Nanobody mutations against a Micromonosporaceae anti-sigma factor antagonist

The target was an anti-sigma factor antagonist from Micromonosporaceae.

Target sequence: MELLLSSEQGHDCTIVAVTGDLDLSTSHQLRRRLQTAIEEGARQVVVDLGGVGFMDSSALGMLVVTFKQLRNLGGRLCLAAPRGITRTVIEITAVDKAIDVYDTVAEAEASAAGR

Starting nanobody, numbered sequentially along the chain: QVQLQESGGGLVQAGGSLRLSCAASGGTSSLVAMAWFRQAPGKAREFAAGILIIIGFTDYEDSVKGRFTISRDNAKNTMYLQMNSLKPEDTAVYYCAAMSRSGKPRIDEESSYDYWGKGTQVTVSS

Predicted complex (target, then binder):
């Protein structure tokens, strides 16, 4: 059905938490939330995947586009807390060779500190 | 054992175009990324462009961005580099490289790539 999305301001980053399945039918909801954050000035963005039970290639494609957008603006997108099948999809596709992936949100926040 | 064969290099005038090809064979199902690296005379080999095979993510070194386009034909196991608006500083040996699942952390790092072609010379005259 729908994603549950929330945004929080960290000291040096914006954290967008996602709960639900990320697939062709839902990924546009996360894309819109990320675009809103960027329009509002976010440049260091952490996508918290801890609540994501399933992720397909359409969602990865959207995250990749957003990653490139943020990099072009001098910012950064990283992923945090993927679990189960979501972690496997990231590893099989080798997205972790292009986008930084952290085991926890705290680690992702720490990587943004001192920017 | 993955084997990579580059082709399409040559001599071209500044402002011209070339298209490089890299055919991959032997055990290619283990590959997760492919890339082009280039080595100018007297310089270290450097990343030019890369592609993640499954999702088609592409990345480019800043000096070629907008001029070079990497692509892949999955049916032919062939990667391409379309090089437009060539400049004399693009003169280099261009190497095809491929990364297996057990490779290194970054698509743009030379040490991440397990398989390498012999290279093809690109020469851009002024």

The structures and binding effects described here may be plausible, but all were computed rather than measured.

The first step made I55N in the nanobody's CDR2, and computed binding went down sharply. Ile55 had rested against target Thr93 and Val95, whereas the mutant could not be placed reliably. A polar amide probably suited this largely nonpolar patch poorly.

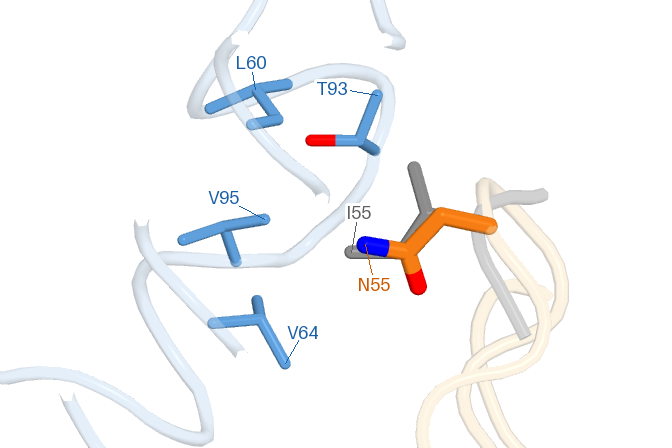
I55N laid onto the earlier pose, with the old side chain gray, the new one orange and target Leu60, Val64, Thr93 and Val95 blue. Each close-up shows one of several predicted models, with close polar atoms joined by dashes; only those that persist from model to model count as bonds in the text.

Combining I55L, F57L and R106D also sent computed binding far down. In the starting design, CDR2 Phe57 lay against target Val64, Phe67, Lys68 and Ala98, and CDR3 Arg106 formed a salt bridge with target Asp100. An aspartate might repel Asp100, but no dependable pose emerged and the three effects could not be separated.

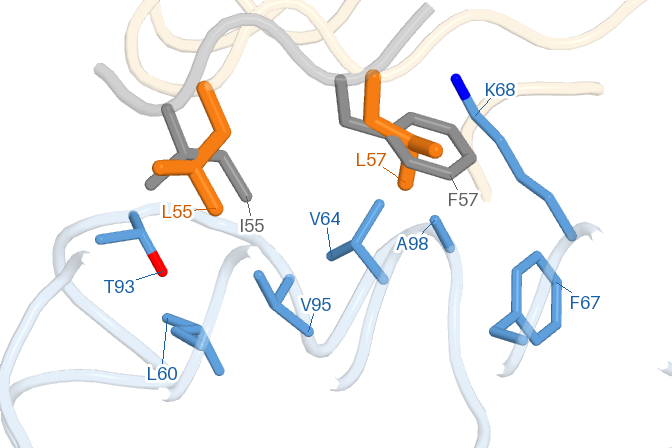
F57L and I55L beside target Val64, Phe67, Lys68, Thr93, Val95 and Ala98.

With I54L, I55Y and M99I, computed binding went down steeply. The two CDR2 isoleucines had covered target Ile92, Thr93 and Val95, while CDR3 Met99 leaned on target Lys97. The new shapes may have fitted badly, though the mutant's placement was too uncertain to tell.

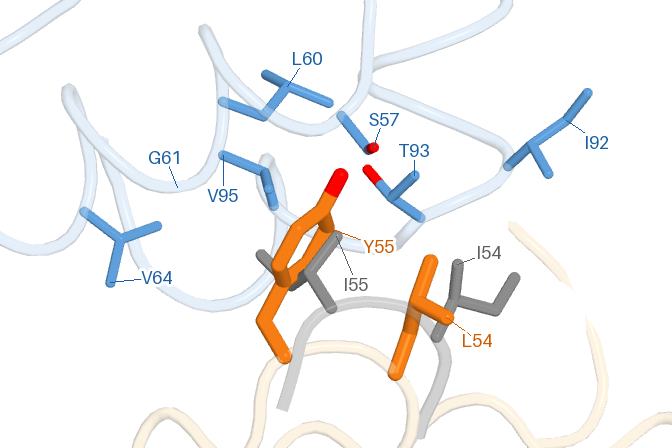
I55Y and I54L near target Val64, Ile92, Thr93 and Val95.

T58W, in CDR2, took computed binding a long way down. Thr58 had made a backbone hydrogen bond to target Lys68. Tryptophan could in principle keep that bond, so the lack of a settled pose may reflect its bulk or a changed backbone preference.

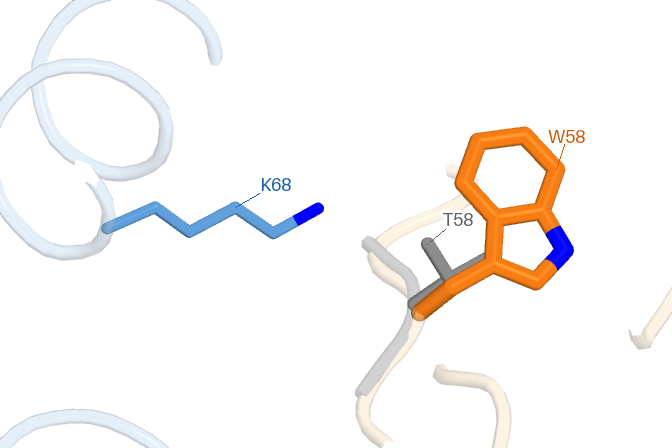
T58W next to target Lys68.

After F57W, computed binding went down. Phenylalanine's contacts with target Val64, Phe67, Lys68 and Ala98 gave way to an uncertain pose, perhaps because the larger indole did not fit there.

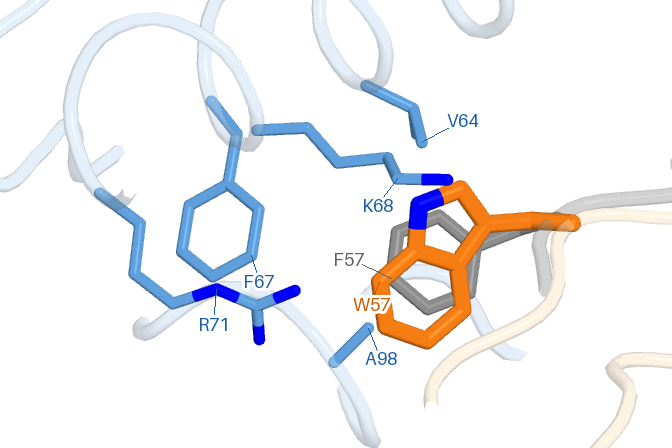
F57W among target Val64, Phe67, Lys68, Arg71 and Ala98.

F57M brought computed binding down too, again without a trustworthy pose. Methionine is nonpolar but flexible, so hydrophobicity alone was apparently not enough at this site.

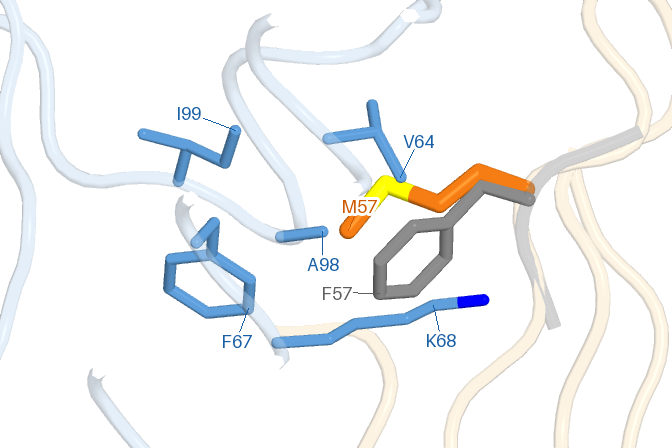
F57M with target Val64, Phe67, Lys68, Ala98 and Ile99.

The next step made P105G in CDR3, and computed binding went up sharply. Proline had only grazed target Asp96 and Lys97, and glycine only grazed Lys97, but their neighbors changed. The backbone hydrogen bond to target Lys97 passed from nanobody Lys104 to Gly103, and nanobody Arg106 gained a bond to the Lys97 backbone. Removing the rigid ring probably let the loop settle more favorably. This became the best design so far, and later steps carried Gly105.

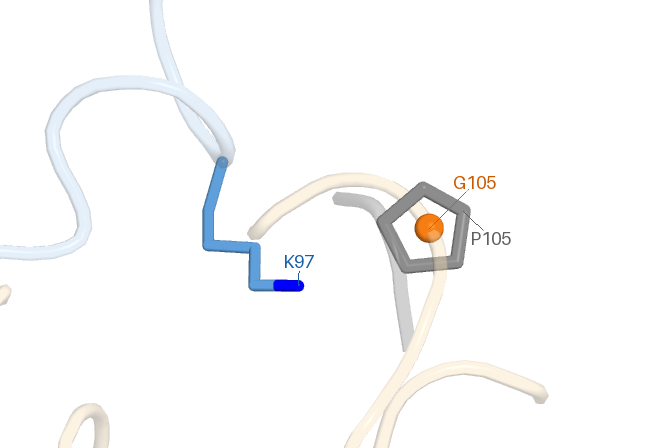
P105G beside target Lys97.

I107L left computed binding essentially level. Both residues made the same backbone-to-backbone hydrogen bond from CDR3 to target Lys97, a contact that needs no particular side chain. The best design so far kept Ile107.

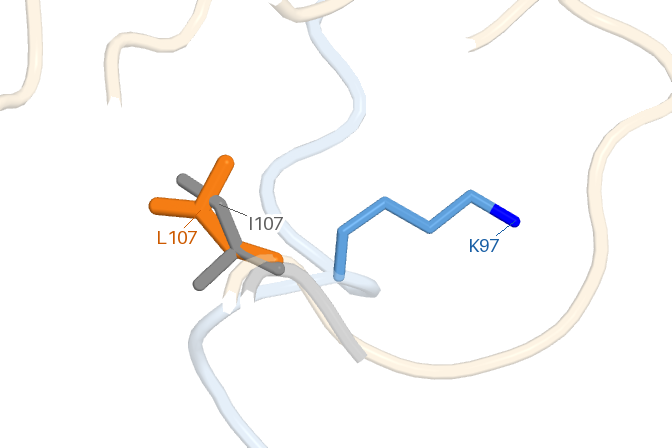
I107L beside target Lys97.

Under L52I, I54V and T58R, all in CDR2, computed binding went far down. Ile52 kept leucine's contact with target Ala94 and added Lys97, but the shorter Val54 lost target Ile92, keeping only Thr93. Arg58 gave up both hydrogen bonds that threonine now made to target Lys68, and nanobody Arg106 lost its bond to the Lys97 backbone. Together these losses plausibly outweighed the gain.

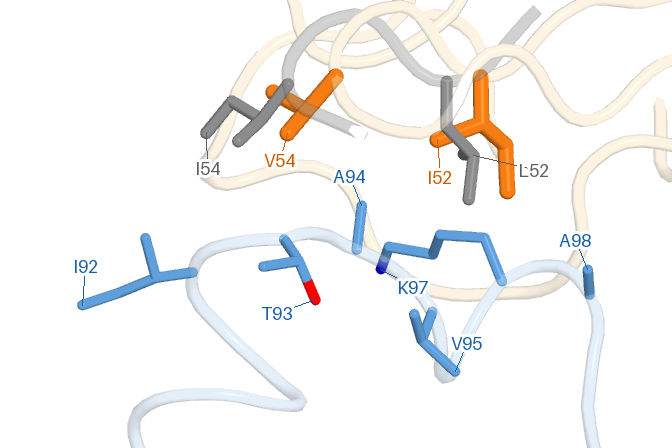
L52I and I54V near target Ile92, Thr93, Ala94 and Lys97.

L52Q, I54V and R106K together drove computed binding steeply down, and no reliable pose remained. A polar glutamine facing target Ala94, less reach toward target Ile92, or the loss of arginine's bonds to the target backbone at Lys97 and Ala98 could each have contributed.

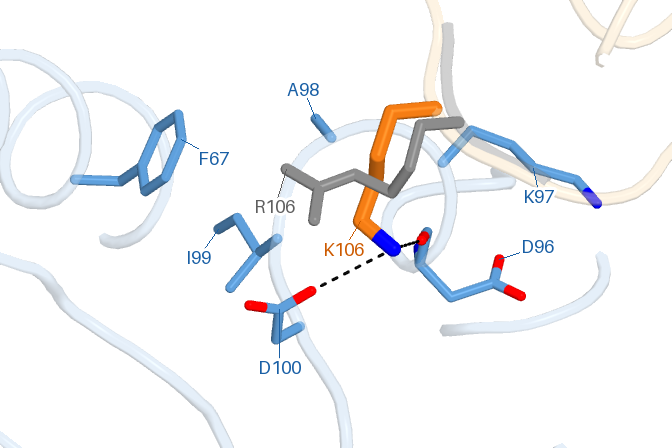
R106K with target Asp96, Lys97, Ala98 and Asp100.

For L52N, I54V and F57L, computed binding again went down heavily. The original side chains had covered target Ala94, Ile92 and Thr93, and the patch around Phe67. Making this CDR2 surface smaller and more polar may have undermined it, but the model was too uncertain to show how.

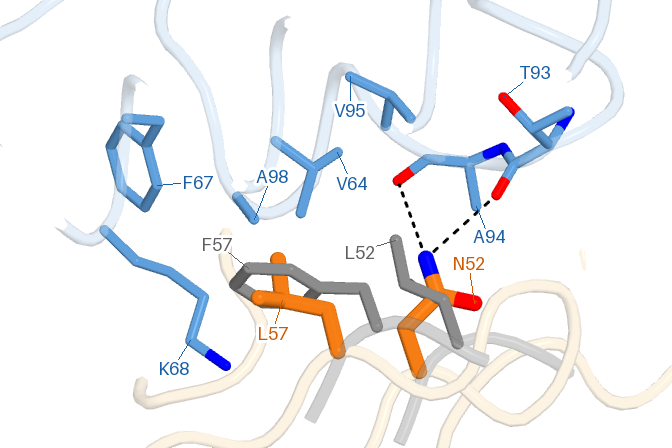
F57L and L52N near target Val64, Phe67, Lys68, Ala94 and Ala98.

L52F alone sent computed binding far down. The ring kept target Ala94 and reached Ala98, but nanobody Phe57 lost target Phe67 and Ala98, and nanobody Thr58 lost a hydrogen bond to target Lys68. The bigger residue seemed to crowd its neighbors out of place.

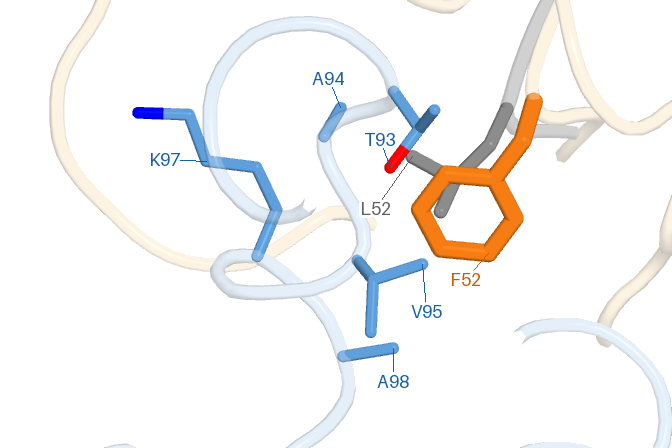
L52F against target Thr93, Ala94, Val95, Lys97 and Ala98.

When V32I, R101I and R106S were combined, computed binding went down sharply. In CDR1, Ile32 still met target Ala94. In CDR3, Ile101 lost arginine's hydrogen bond to the target Ile92 backbone, and Ser106 merely brushed target Lys97, without the backbone bonds or the Asp100 salt bridge. Nanobody Thr58 also lost a bond to target Lys68. The combined loss of polar contacts was a likely cause.

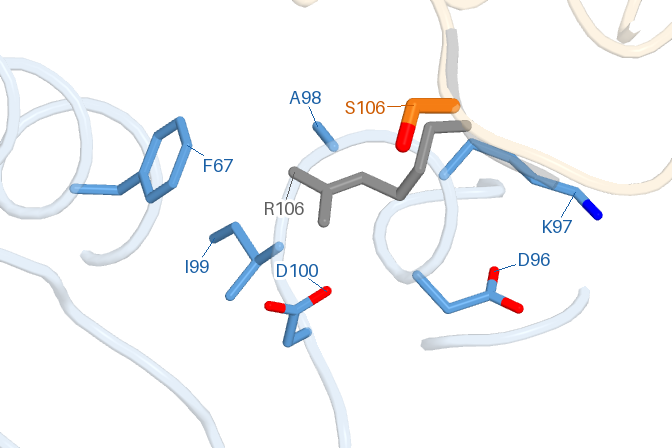
R106S facing target Asp96, Lys97, Ala98 and Asp100.

With L52I, F57L and D59Y, computed binding went down. Ile52 added target Lys97, Leu57 added target Ile99, and nanobody Ile107 gained packing too. However, Tyr59 traded a salt bridge with target Arg71 for contact with Phe67, nanobody Ile54 left target Ile92, and nanobody Thr58 exchanged its bonds to target Lys68 for one to Arg71. The extra packing apparently did not compensate.

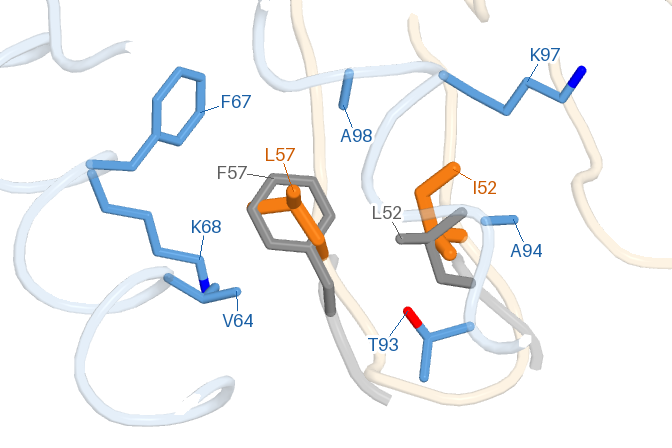
F57L and L52I among target Val64, Phe67, Lys68, Ala94, Lys97 and Ala98.

V32L, G103W and G105L pushed computed binding far down. Leu32 only skimmed target Ile92 and Ala94, where valine had sat against Ala94. Trp103 kept the backbone bond to target Lys97, and Leu105 stayed marginal. These small contact changes did not explain so large a drop, though replacing two glycines may have strained CDR3.

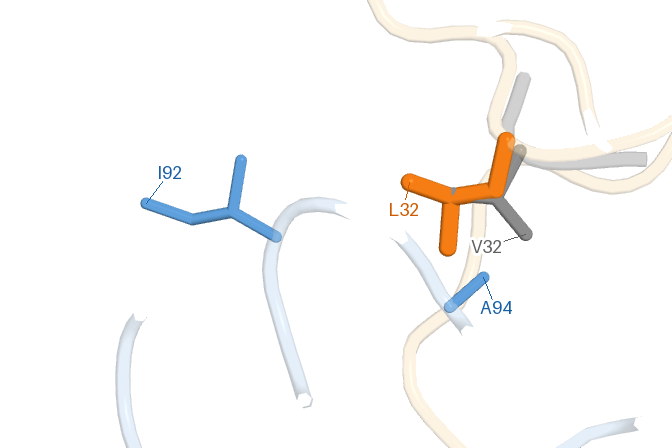
V32L near target Ile92 and Ala94.

Following R101H, computed binding was about unchanged. Histidine lost the hydrogen bond to the target Ile92 backbone and only brushed Glu91 and Ile92, suggesting that this bond mattered little. The mutation was not kept.

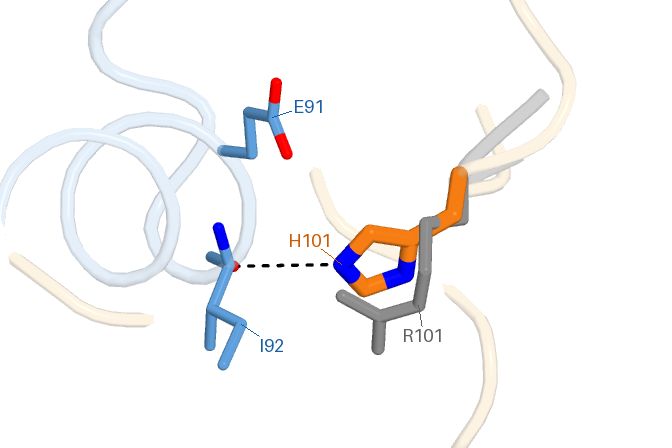
R101H near target Glu91 and Ile92.

T58R, R106S and I107A moved computed binding down. Arg58 retained only the backbone bond to target Lys68, and Ser106 lost the salt bridge to target Asp100 and the bonds to Lys97 and Ala98. Ala107 kept its backbone bond and nestled against target Lys97, so the other two mutations seemed the likelier causes.

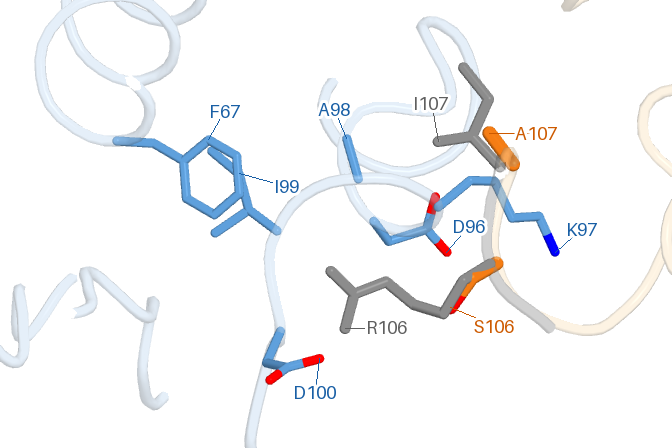
R106S and I107A with target Asp96, Lys97, Ala98 and Asp100.

With R101P, R106K and I107L, computed binding went up. Pro101 made no lasting target contact. Lys106 preserved the salt bridge to target Asp100 and the packing against Lys97, but bonded to the backbone of Asp96 instead of Lys97 and Ala98. Leu107 kept its backbone bond, and nanobody Ile55 gained target Val64. The interface may have reseated slightly, but no single mutation could be credited. All three were kept.

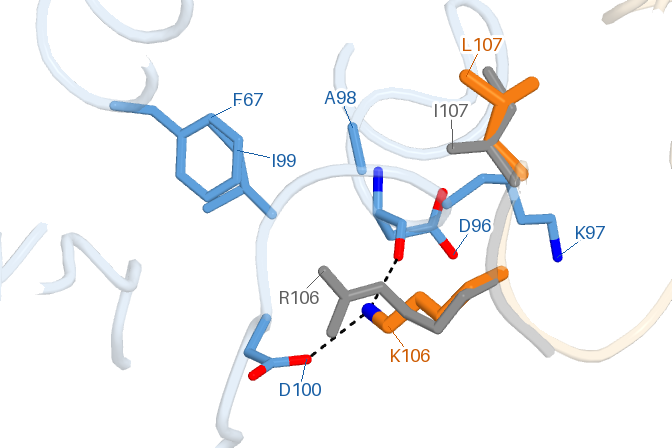
R106K and I107L with target Asp96, Lys97, Ala98 and Asp100.

The best design overall carried R101P, P105G, R106K and I107L, and its computed binding was far above the start, with a confidently predicted interface.

Final nanobody: QVQLQESGGGLVQAGGSLRLSCAASGGTSSLVAMAWFRQAPGKAREFAAGILIIIGFTDYEDSVKGRFTISRDNAKNTMYLQMNSLKPEDTAVYYCAAMSPSGKGKLDEESSYDYWGKGTQVTVSS

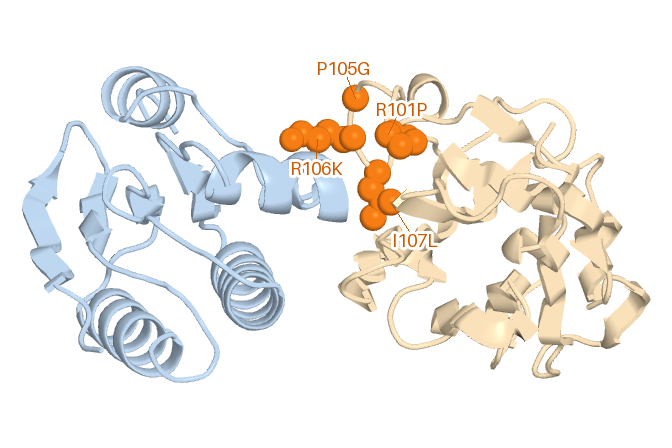
The final complex, with the target pale blue, the nanobody pale orange and the mutated side chains as orange spheres.

Overall, the predictions favored a closely fitted nonpolar CDR2: Leu52 on target Ala94, Ile54 and Ile55 across target Ile92, Thr93 and Val64, and Phe57 against target Val64, Phe67, Lys68 and Ala98. Beside these, they favored a small hydrogen-bonding Thr58 for target Lys68 and an acidic Asp59 for target Arg71, with nanobody Val32 and Met99 adding packing, although several of these positions were changed only in combination. In CDR3, they favored glycine at 105, a long positive side chain at 106 for target Asp100, and backbone bonds from 103 and 107 to target Lys97, while side chains at 101 and 107 had more latitude. They argued against polar or bulkier replacements in the nonpolar CDR2 patch, methionine at 57, large residues at 58, and short or acidic residues at 106.